# Reading a minibinder interface on a Mytilus protein

The target is craniofacial development protein 2-like from the mussel Mytilus, possibly a single domain of it. The binder is an 88-residue minibinder.

Target sequence: MPKSLLRVGGWNFRTKYEVGKTAQIEKEMLNYNIDILGISECWWTGYGSVITTNGQKIVYSGRKDNIHREVVAIIMNKQASKALIEWKHIGERLITARFHSKYVKLTLIQSYAPTNEADIETKTDFYEKFRSVMEGVHTHDVALVNGDLNAKVGR

Starting binder: MNLFEIEEINFKDGKPIIKFKSGQKIEILYKPDDDKSYKIEKKFDEKSLTLTITYKKSDGKTLRFTITIEKPEDPDLIISLIKAEELN

Predicted complex (target, then binder):
């Protein structure tokens, strides 16, 4: 059943994967009653979806070259997973998911923008894709964009 | 004491963009049929930023969105509460 109130988190992991990180994410989603969590700089490669033993659904979009960097994901609790209309893996920096909710639909756009130091092709490709996603947001949707515009490695 | 650590809030074409000192960004938009049929109200305190968007639909009903931004103690986590109501 669609909810009239959704709790949507945004979390930027700046560190590389460690054992137990998935369990930590699960714990925080429960602690804060988060229905849908967007994550940047996670550790999956390729793209796909999985369902955890606790019934959470994870969709992710990362690099094709098996480098565990520049990955975006969206994690859904069981109820949000049932409300999922569609999701799109757009690249290692951009993933979207659209949900039913009461009276409106919600589109979550999880992004990881390149830094100013990235080459021009990388920046151009990202912003062209981002513009295309924003133009494609359905009329009467609420769109929530999560991102880290300054997600630079180190200093 | 500022739990949000907000660096900047901008409104561009009715689209709030919130930047945090951590470098994280939240952008919220709603695509109405007619841009002239909505209004935006904002309210914030030490613990939350609340945005209320009210849209009058063509059938005469009112749709109201309430978006509340909460910042828990984890420095990298931001929570958005999104509520929709239909008013007669």
């Amino acid at each position: 059943m669609p909810k009239s109130l959704l709790r949507v988190g945004g979390w930027n992991f700046r560190t590389k994967y460690e054992v137990g990180k998935t369990a930590q994410i699960e714990k925080e989603m429960l602690n804060y009653n988060i229905d849908i969590l967007g994550i940047s700089e996670c550790w999956w490669t390729g793209y796909g979806s999985v369902i955890t033993t606790n019934g959470q659904k994870i969709v992710y979009s990362g690099r094709k070259d098996n480098i565990h960097r520049e990955v975006v994901a969206i994690i859904m609790n069981k109820q949000a997973s049932k409300a999922l209309i569609e999701w799109k893996h757009i690249g290692e920096r951009l993933i979207t998911a659209r949900f039913h909710s009461k009276y409106v639909k919600l589109t979550l756009i999880q992004s990881y923008a390149p830094t100013n130091e990235a080459d021009i092709e990388t920046k151009t490709d990202f912003y062209e894709k981002f513009r295309s996603v924003m133009e494609g947001v359905h009329t009467h949707d609420v769109a929530l964009v999560n991102g880290d515009l300054n997600a630079k490695v180190g200093r | 004491m500022n739990l949000f650590e907000i660096e900047e809030i901008n409104f561009k074409d009715g689209k709030p963009i919130i930047k945090f000192k951590s470098g994280q960004k939240i952008e919220i938009l709603y695509k109405p049929d007619d841009d002239k049929s909505y209004k935006i109200e904002k309210k914030f305190d030490e613990k939350s930023l609340t945005l209320t968007i009210t849209y009058k639909k063509s059938d005469g009903k009112t749709l109201r969105f309430t978006i509340t931004i909460e910042k828990p103690e984890d420095p990298d986590l931001i929570i958005s509460l999104i509520k929709a109501e239909e008013l007669n």

The site centres on two target strands, Ser4 to Asn12 and Val142 to Asp148, which pair with binder strands 7 and 3 respectively. Target Tyr32, Tyr103, Val104 and the His140 loop lie alongside. All structures are computed, and changes in binding reflect how a prediction rates each variant's interface, not measurements.

## 1. K31H, D76E, E86S

With K31H, D76E and E86S, the variant underperforms the starting design in silico. Binder Lys31 hydrogen-bonds to the backbone of target Met134, Glu135, Val137 and His140, whereas the shorter histidine only grazes that region. Glu76 gains packing against target Asn12, but Ser86 largely lets go of target Tyr103. Either loss could matter, and the start is kept.

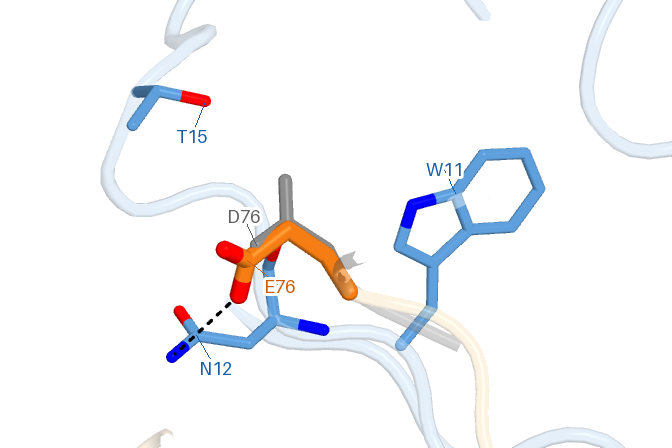
D76E near target Trp11, Asn12 and Thr15, with the old side chain gray, the new one orange and target residues blue. The close-ups each come from a single predicted structure, whose polar contacts are dashed; only those that persist from model to model count as bonds in the text.

## 2. I82E

I82E alone underperforms the start in silico. Binder Ile82, on strand 7, rests against target Leu106 and Leu144 and makes a backbone hydrogen bond with target Leu6. Glutamate trades all of that for a hydrogen bond to target Ser4, probably because a charge is poorly accommodated between leucines. Isoleucine stays.

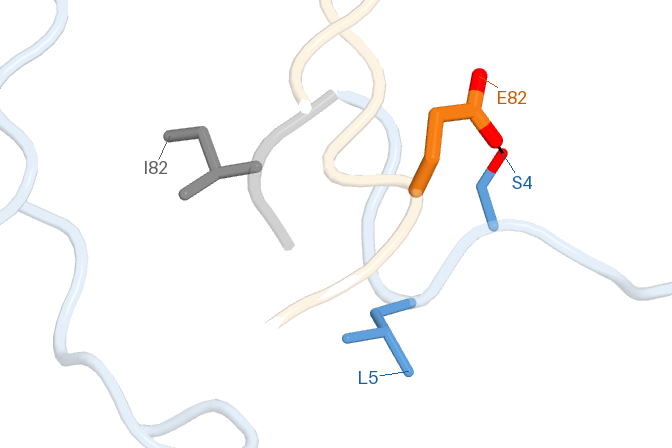
I82E near target Ser4 and Leu5, with the old binder laid onto the new pose.

## 3. K31S, D33S, I79L

Combining K31S, D33S and I79L underperforms in silico by a wide margin. In the start, binder Lys31 and Asp33 hold the target's His140 region, while Ile79 lies against target Arg7, Tyr32 and Ile34. The variant has no reliable predicted placement, so its contacts cannot tell us which edit is responsible. None is kept.

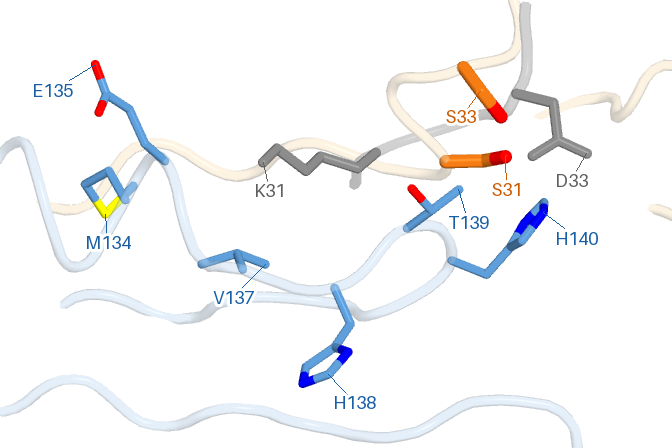
K31S and D33S laid onto the earlier design's pose, near target Met134, Glu135 and His140.

## 4. L81E

The single edit L81E outperforms the start in silico. Binder Leu81 merely packs against target Arg7. Glutamate keeps that contact, adds a salt bridge to the arginine and also touches target Leu5. Charge pairing is the likely benefit, and this becomes the best design so far.

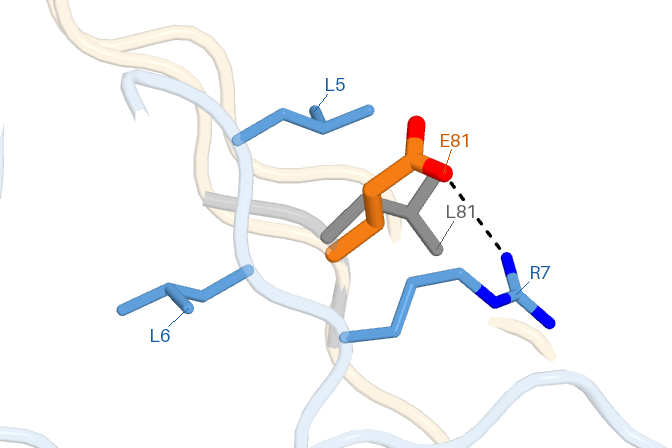
L81E beside target Leu5, Leu6 and Arg7.

## 5. E27I

E27I runs about level with the best design so far in silico. Binder Glu27, on strand 3, packs against target Val145 and pairs with its backbone, while isoleucine only brushes target Ala143 and Leu144. The contacts do not explain why that loss costs so little. Glutamate stays.

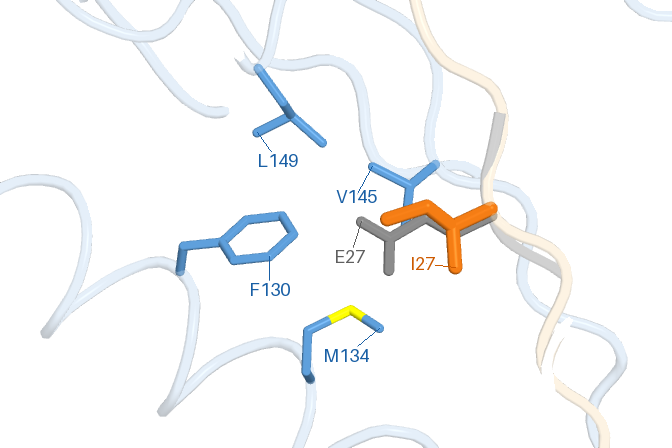
E27I among target Phe130, Met134, Val145 and Leu149.

## 6. D33H, E70D, I78S

Together, D33H, E70D and I78S underperform heavily in silico and are dropped. Binder Asp70 retains the salt bridge to target Arg7, and Ser78 the backbone bond to target Gly10. His33, however, loses most of the aspartate's packing on target Thr139 and His140, and binder Lys25 and Lys31 lose hydrogen bonds. Loosening at the loop may contribute, though no edit is isolated.

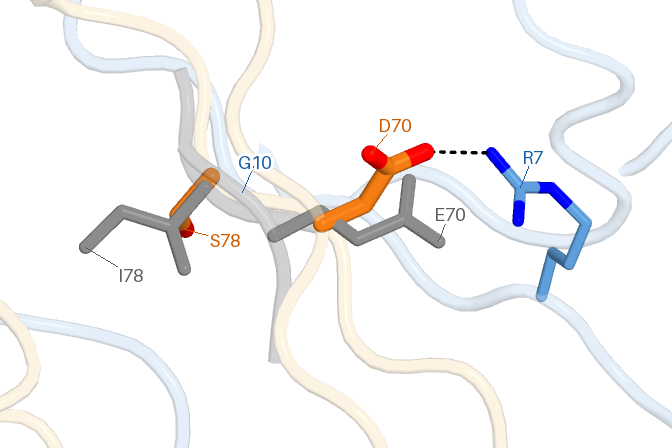
I78S and E70D near target Arg7 and Gly10.

## 7. Y30H, L77I

The pair Y30H and L77I makes little difference in silico. Binder His30 gives up the tyrosine's hydrogen bond to target His140 but packs against His140 and Val142. Ile77 keeps target Trp11 and loses Tyr32, whose contact passes to the backbone of binder Asp74. These similar side chains seem tolerated, but neither is carried forward.

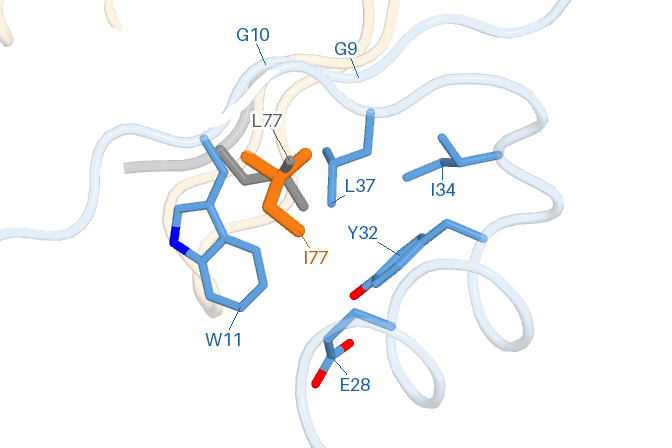
L77I near target Trp11, Tyr32 and Ile34.

## 8. D76R, A84G, E85P

A variant carrying D76R, A84G and E85P underperforms in silico. Binder Arg76 contacts target Asn12 just as aspartate does. Pro85 gains packing on target Tyr103 and Val104, but Gly84 loses alanine's backbone bond to target Ser4. Flexible glycine and proline, which lacks a backbone NH, may fray the end of strand 7. All three are discarded.

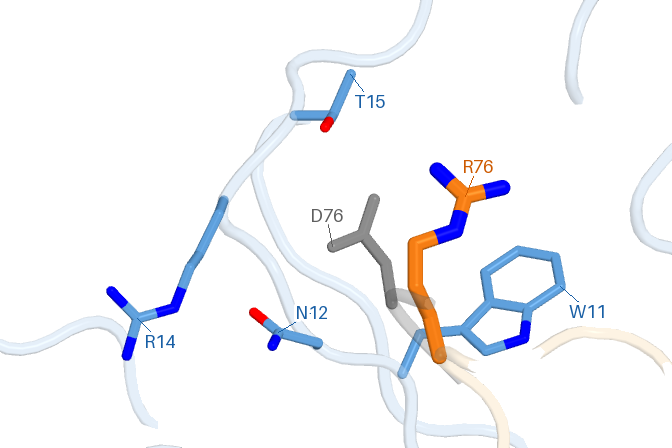
D76R near target Trp11, Asn12, Arg14 and Thr15.

## 9. K83L, E85K

K83L with E85K sharply underperforms the best design so far in silico and is set aside. Beforehand, binder Lys83 lies against target Leu5, and Glu85 only skims target Tyr103. The model cannot place the variant with confidence. Removing an acid near the target's basic N-terminal stretch could hurt, but that is conjecture.

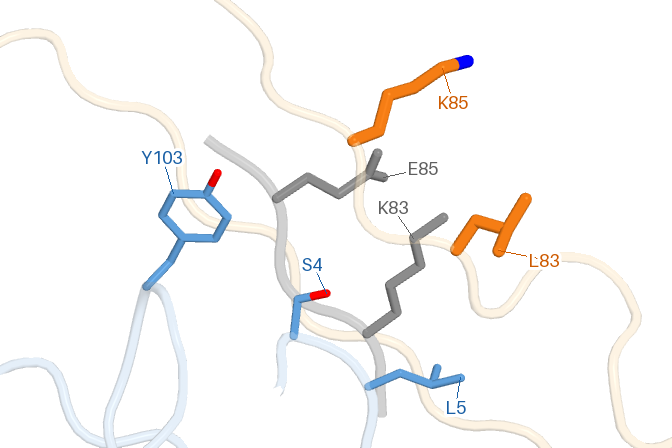
K83L and E85K laid onto the earlier design's pose, near target Ser4, Leu5 and Tyr103.

## 10. Y30Q, E70Q

Making Y30Q and E70Q together underperforms in silico, so neither is kept. Neutral Gln70 cannot make the binder's original salt bridge to target Arg7. Gln30 exchanges ring packing on target His140 for a bond to its backbone and contact with target Val104. The binder also shifts, with Lys25 pairing to target Val145 instead of Gly147, which suggests that one or both original residues help hold the strand register.

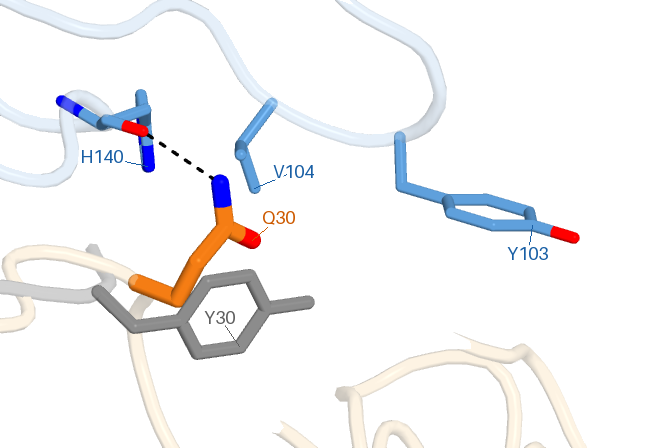
Y30Q near target Tyr103, Val104 and His140, with the old binder laid onto the new pose.

## 11. I26V, K83E

I26V plus K83E outperforms the best design so far in silico, and both carry forward. Binder position 26 has only marginal contact with the target either way. Glu83 keeps the lysine's packing on target Leu5 and adds a salt bridge to target Lys3, which binder Glu85 now touches too. The charge reversal is the plausible cause, although it is not tested alone.

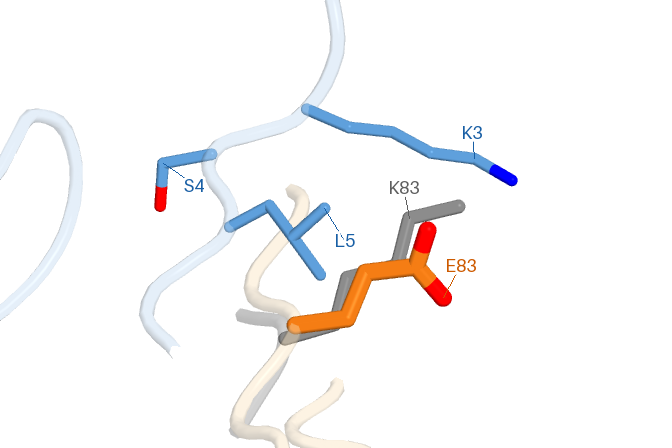
K83E beside target Lys3, Ser4 and Leu5.

## 12. E7W, E27I, F65V

The set E7W, E27I and F65V underperforms in silico and is not adopted. Binder position 7 has no consistent target contact with either residue. Ile27 this time keeps its pairing with target Val145 and adds packing on Leu149. On strand 6, Phe65 spans target Val104 and Val142, whereas valine reaches only Val142, so the smaller side chain is a reasonable suspect.

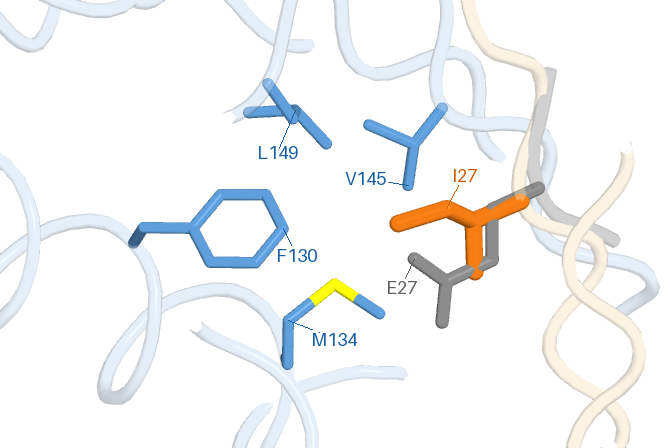
E27I among target Phe130, Met134, Val145 and Leu149.

## 13. K15E, K25F, D76N

With K15E, K25F and D76N, the variant outperforms the best design so far in silico and replaces it. Binder position 15 makes no lasting target contact. Phe25 keeps the backbone bond to target Gly147, and its packing moves from Leu149 to Val145, a good nonpolar partner for a ring. Asn76 swaps a salt bridge with target Arg14 for a hydrogen bond and packing. Either change may help, even as binder Tyr30 and Lys31 lose hydrogen bonds.

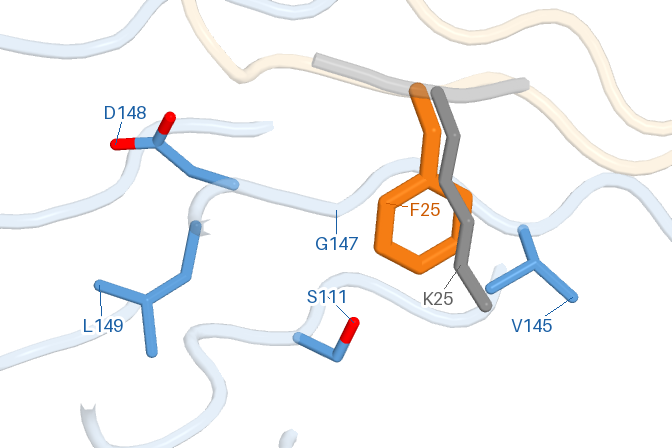
K25F near target Ser111, Val145, Gly147 and Leu149.

## 14. I79V, I82L

In silico, I79V with I82L roughly matches the best design so far, which stays. The shorter binder Val79 keeps target Ile34 but loses Tyr32. Leu82 retains the backbone bond to target Leu6 and the packing on Leu106, and adds Val142. Unlike glutamate, leucine preserves the nonpolar character this pocket appears to prefer.

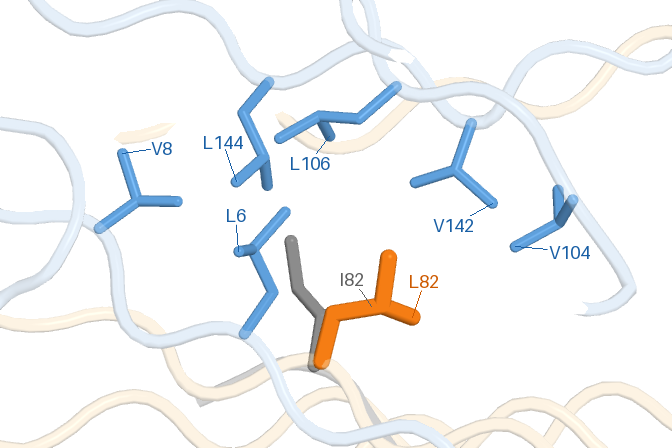
I82L among target Leu6, Leu106, Val142 and Leu144.

## 15. L29F, N76D

L29F and N76D together leave performance in silico about unchanged and are not kept. Binder Phe29 retains leucine's contacts with target Met134 and Ala143 and extends to Val137. Returning to Asp76 loses the contacts with target Arg14, while binder Tyr30 and Lys31 regain hydrogen bonds. The edits may offset each other, or both may be nearly neutral.

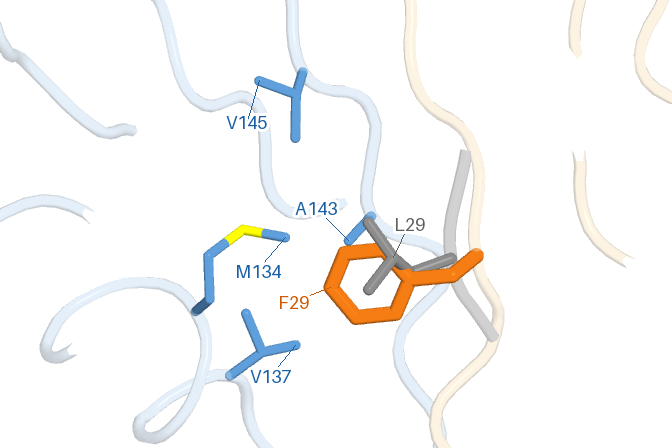
L29F near target Met134, Val137, Ala143 and Val145.

## 16. D33T, A84R, E86W

Introducing D33T, A84R and E86W underperforms severely in silico, and all are rejected. Binder Thr33 touches target Thr139 instead of holding His140. Arg84 bonds to the backbone of target Tyr103 but loses the strand pairing with Ser4, and Trp86 finds no stable contact where glutamate packs on Tyr103. Disturbing two parts of the interface at once may explain the size of the drop.

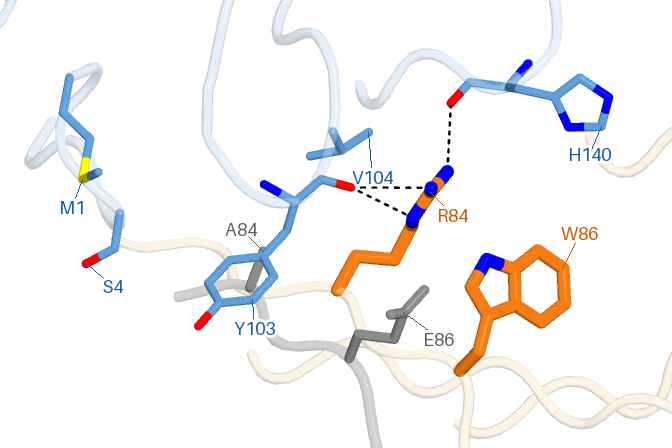
A84R and E86W near target Ser4, Tyr103, Val104 and His140.

## 17. E27I, F65I

Pairing E27I with F65I underperforms in silico. Binder Ile27 keeps its contacts with target Val145, though neighbouring Phe25 loses its own. Ile65 touches both target Val104 and Val142, so a simple loss of packing there cannot explain the result. Since E27I alone is neutral in an earlier background, suspicion falls on removing the aromatic ring at 65. Neither edit is kept.

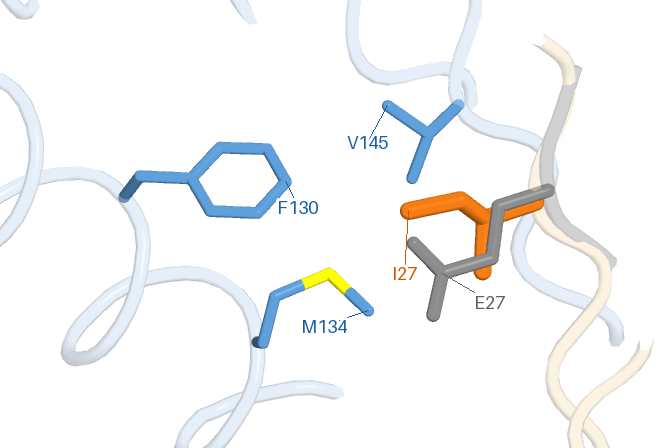
E27I near target Phe130, Met134 and Val145.

## The overall best design

Variant 13 is the overall best, carrying K15E, K25F, I26V, D76N, L81E and K83E. It far outperforms the start in silico, and its interface is predicted with confidence.

Final binder: MNLFEIEEINFKDGEPIIKFKSGQFVEILYKPDDDKSYKIEKKFDEKSLTLTITYKKSDGKTLRFTITIEKPEDPNLIISEIEAEELN

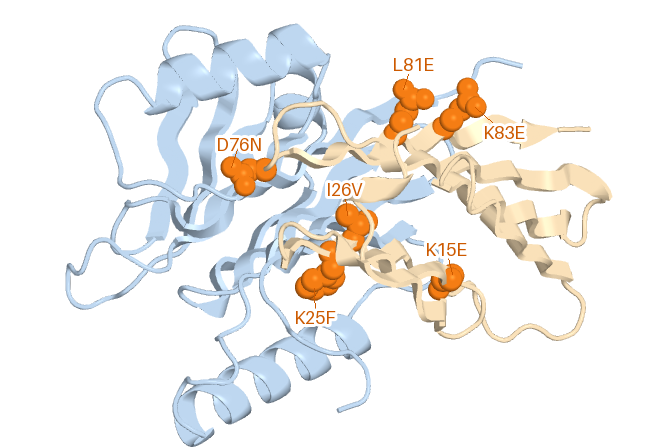
The whole final complex, with the target pale blue, the binder pale orange and side chains that differ from the start as orange spheres.

## What this target wants from a binder

The predictions favor two paired binder strands: positions 23 to 29 along target Leu149 to Ala143, and 76 to 84 along target Asn12 to Ser4. They favor acids facing the target's basic residues, with binder Glu70 and Glu81 at Arg7 and Glu83 at Lys3. Only the gain from Glu81 is shown in isolation.

Nonpolar side chains suit binder 77 and 79 against target Trp11, Tyr32 and Ile34, binder 82 against Leu106, and binder 29 against Met134. Phenylalanine looks preferable at binder 65. Phe25 and Asn76 belong to the best combination without earning separate credit.

The predictions argue against a charge like glutamate's at binder 82. More tentatively, because the edits come in groups, they disfavor replacing binder Lys31 or Asp33 beside the target's His140 loop, or disturbing Ala84 to Glu86 at the end of strand 7.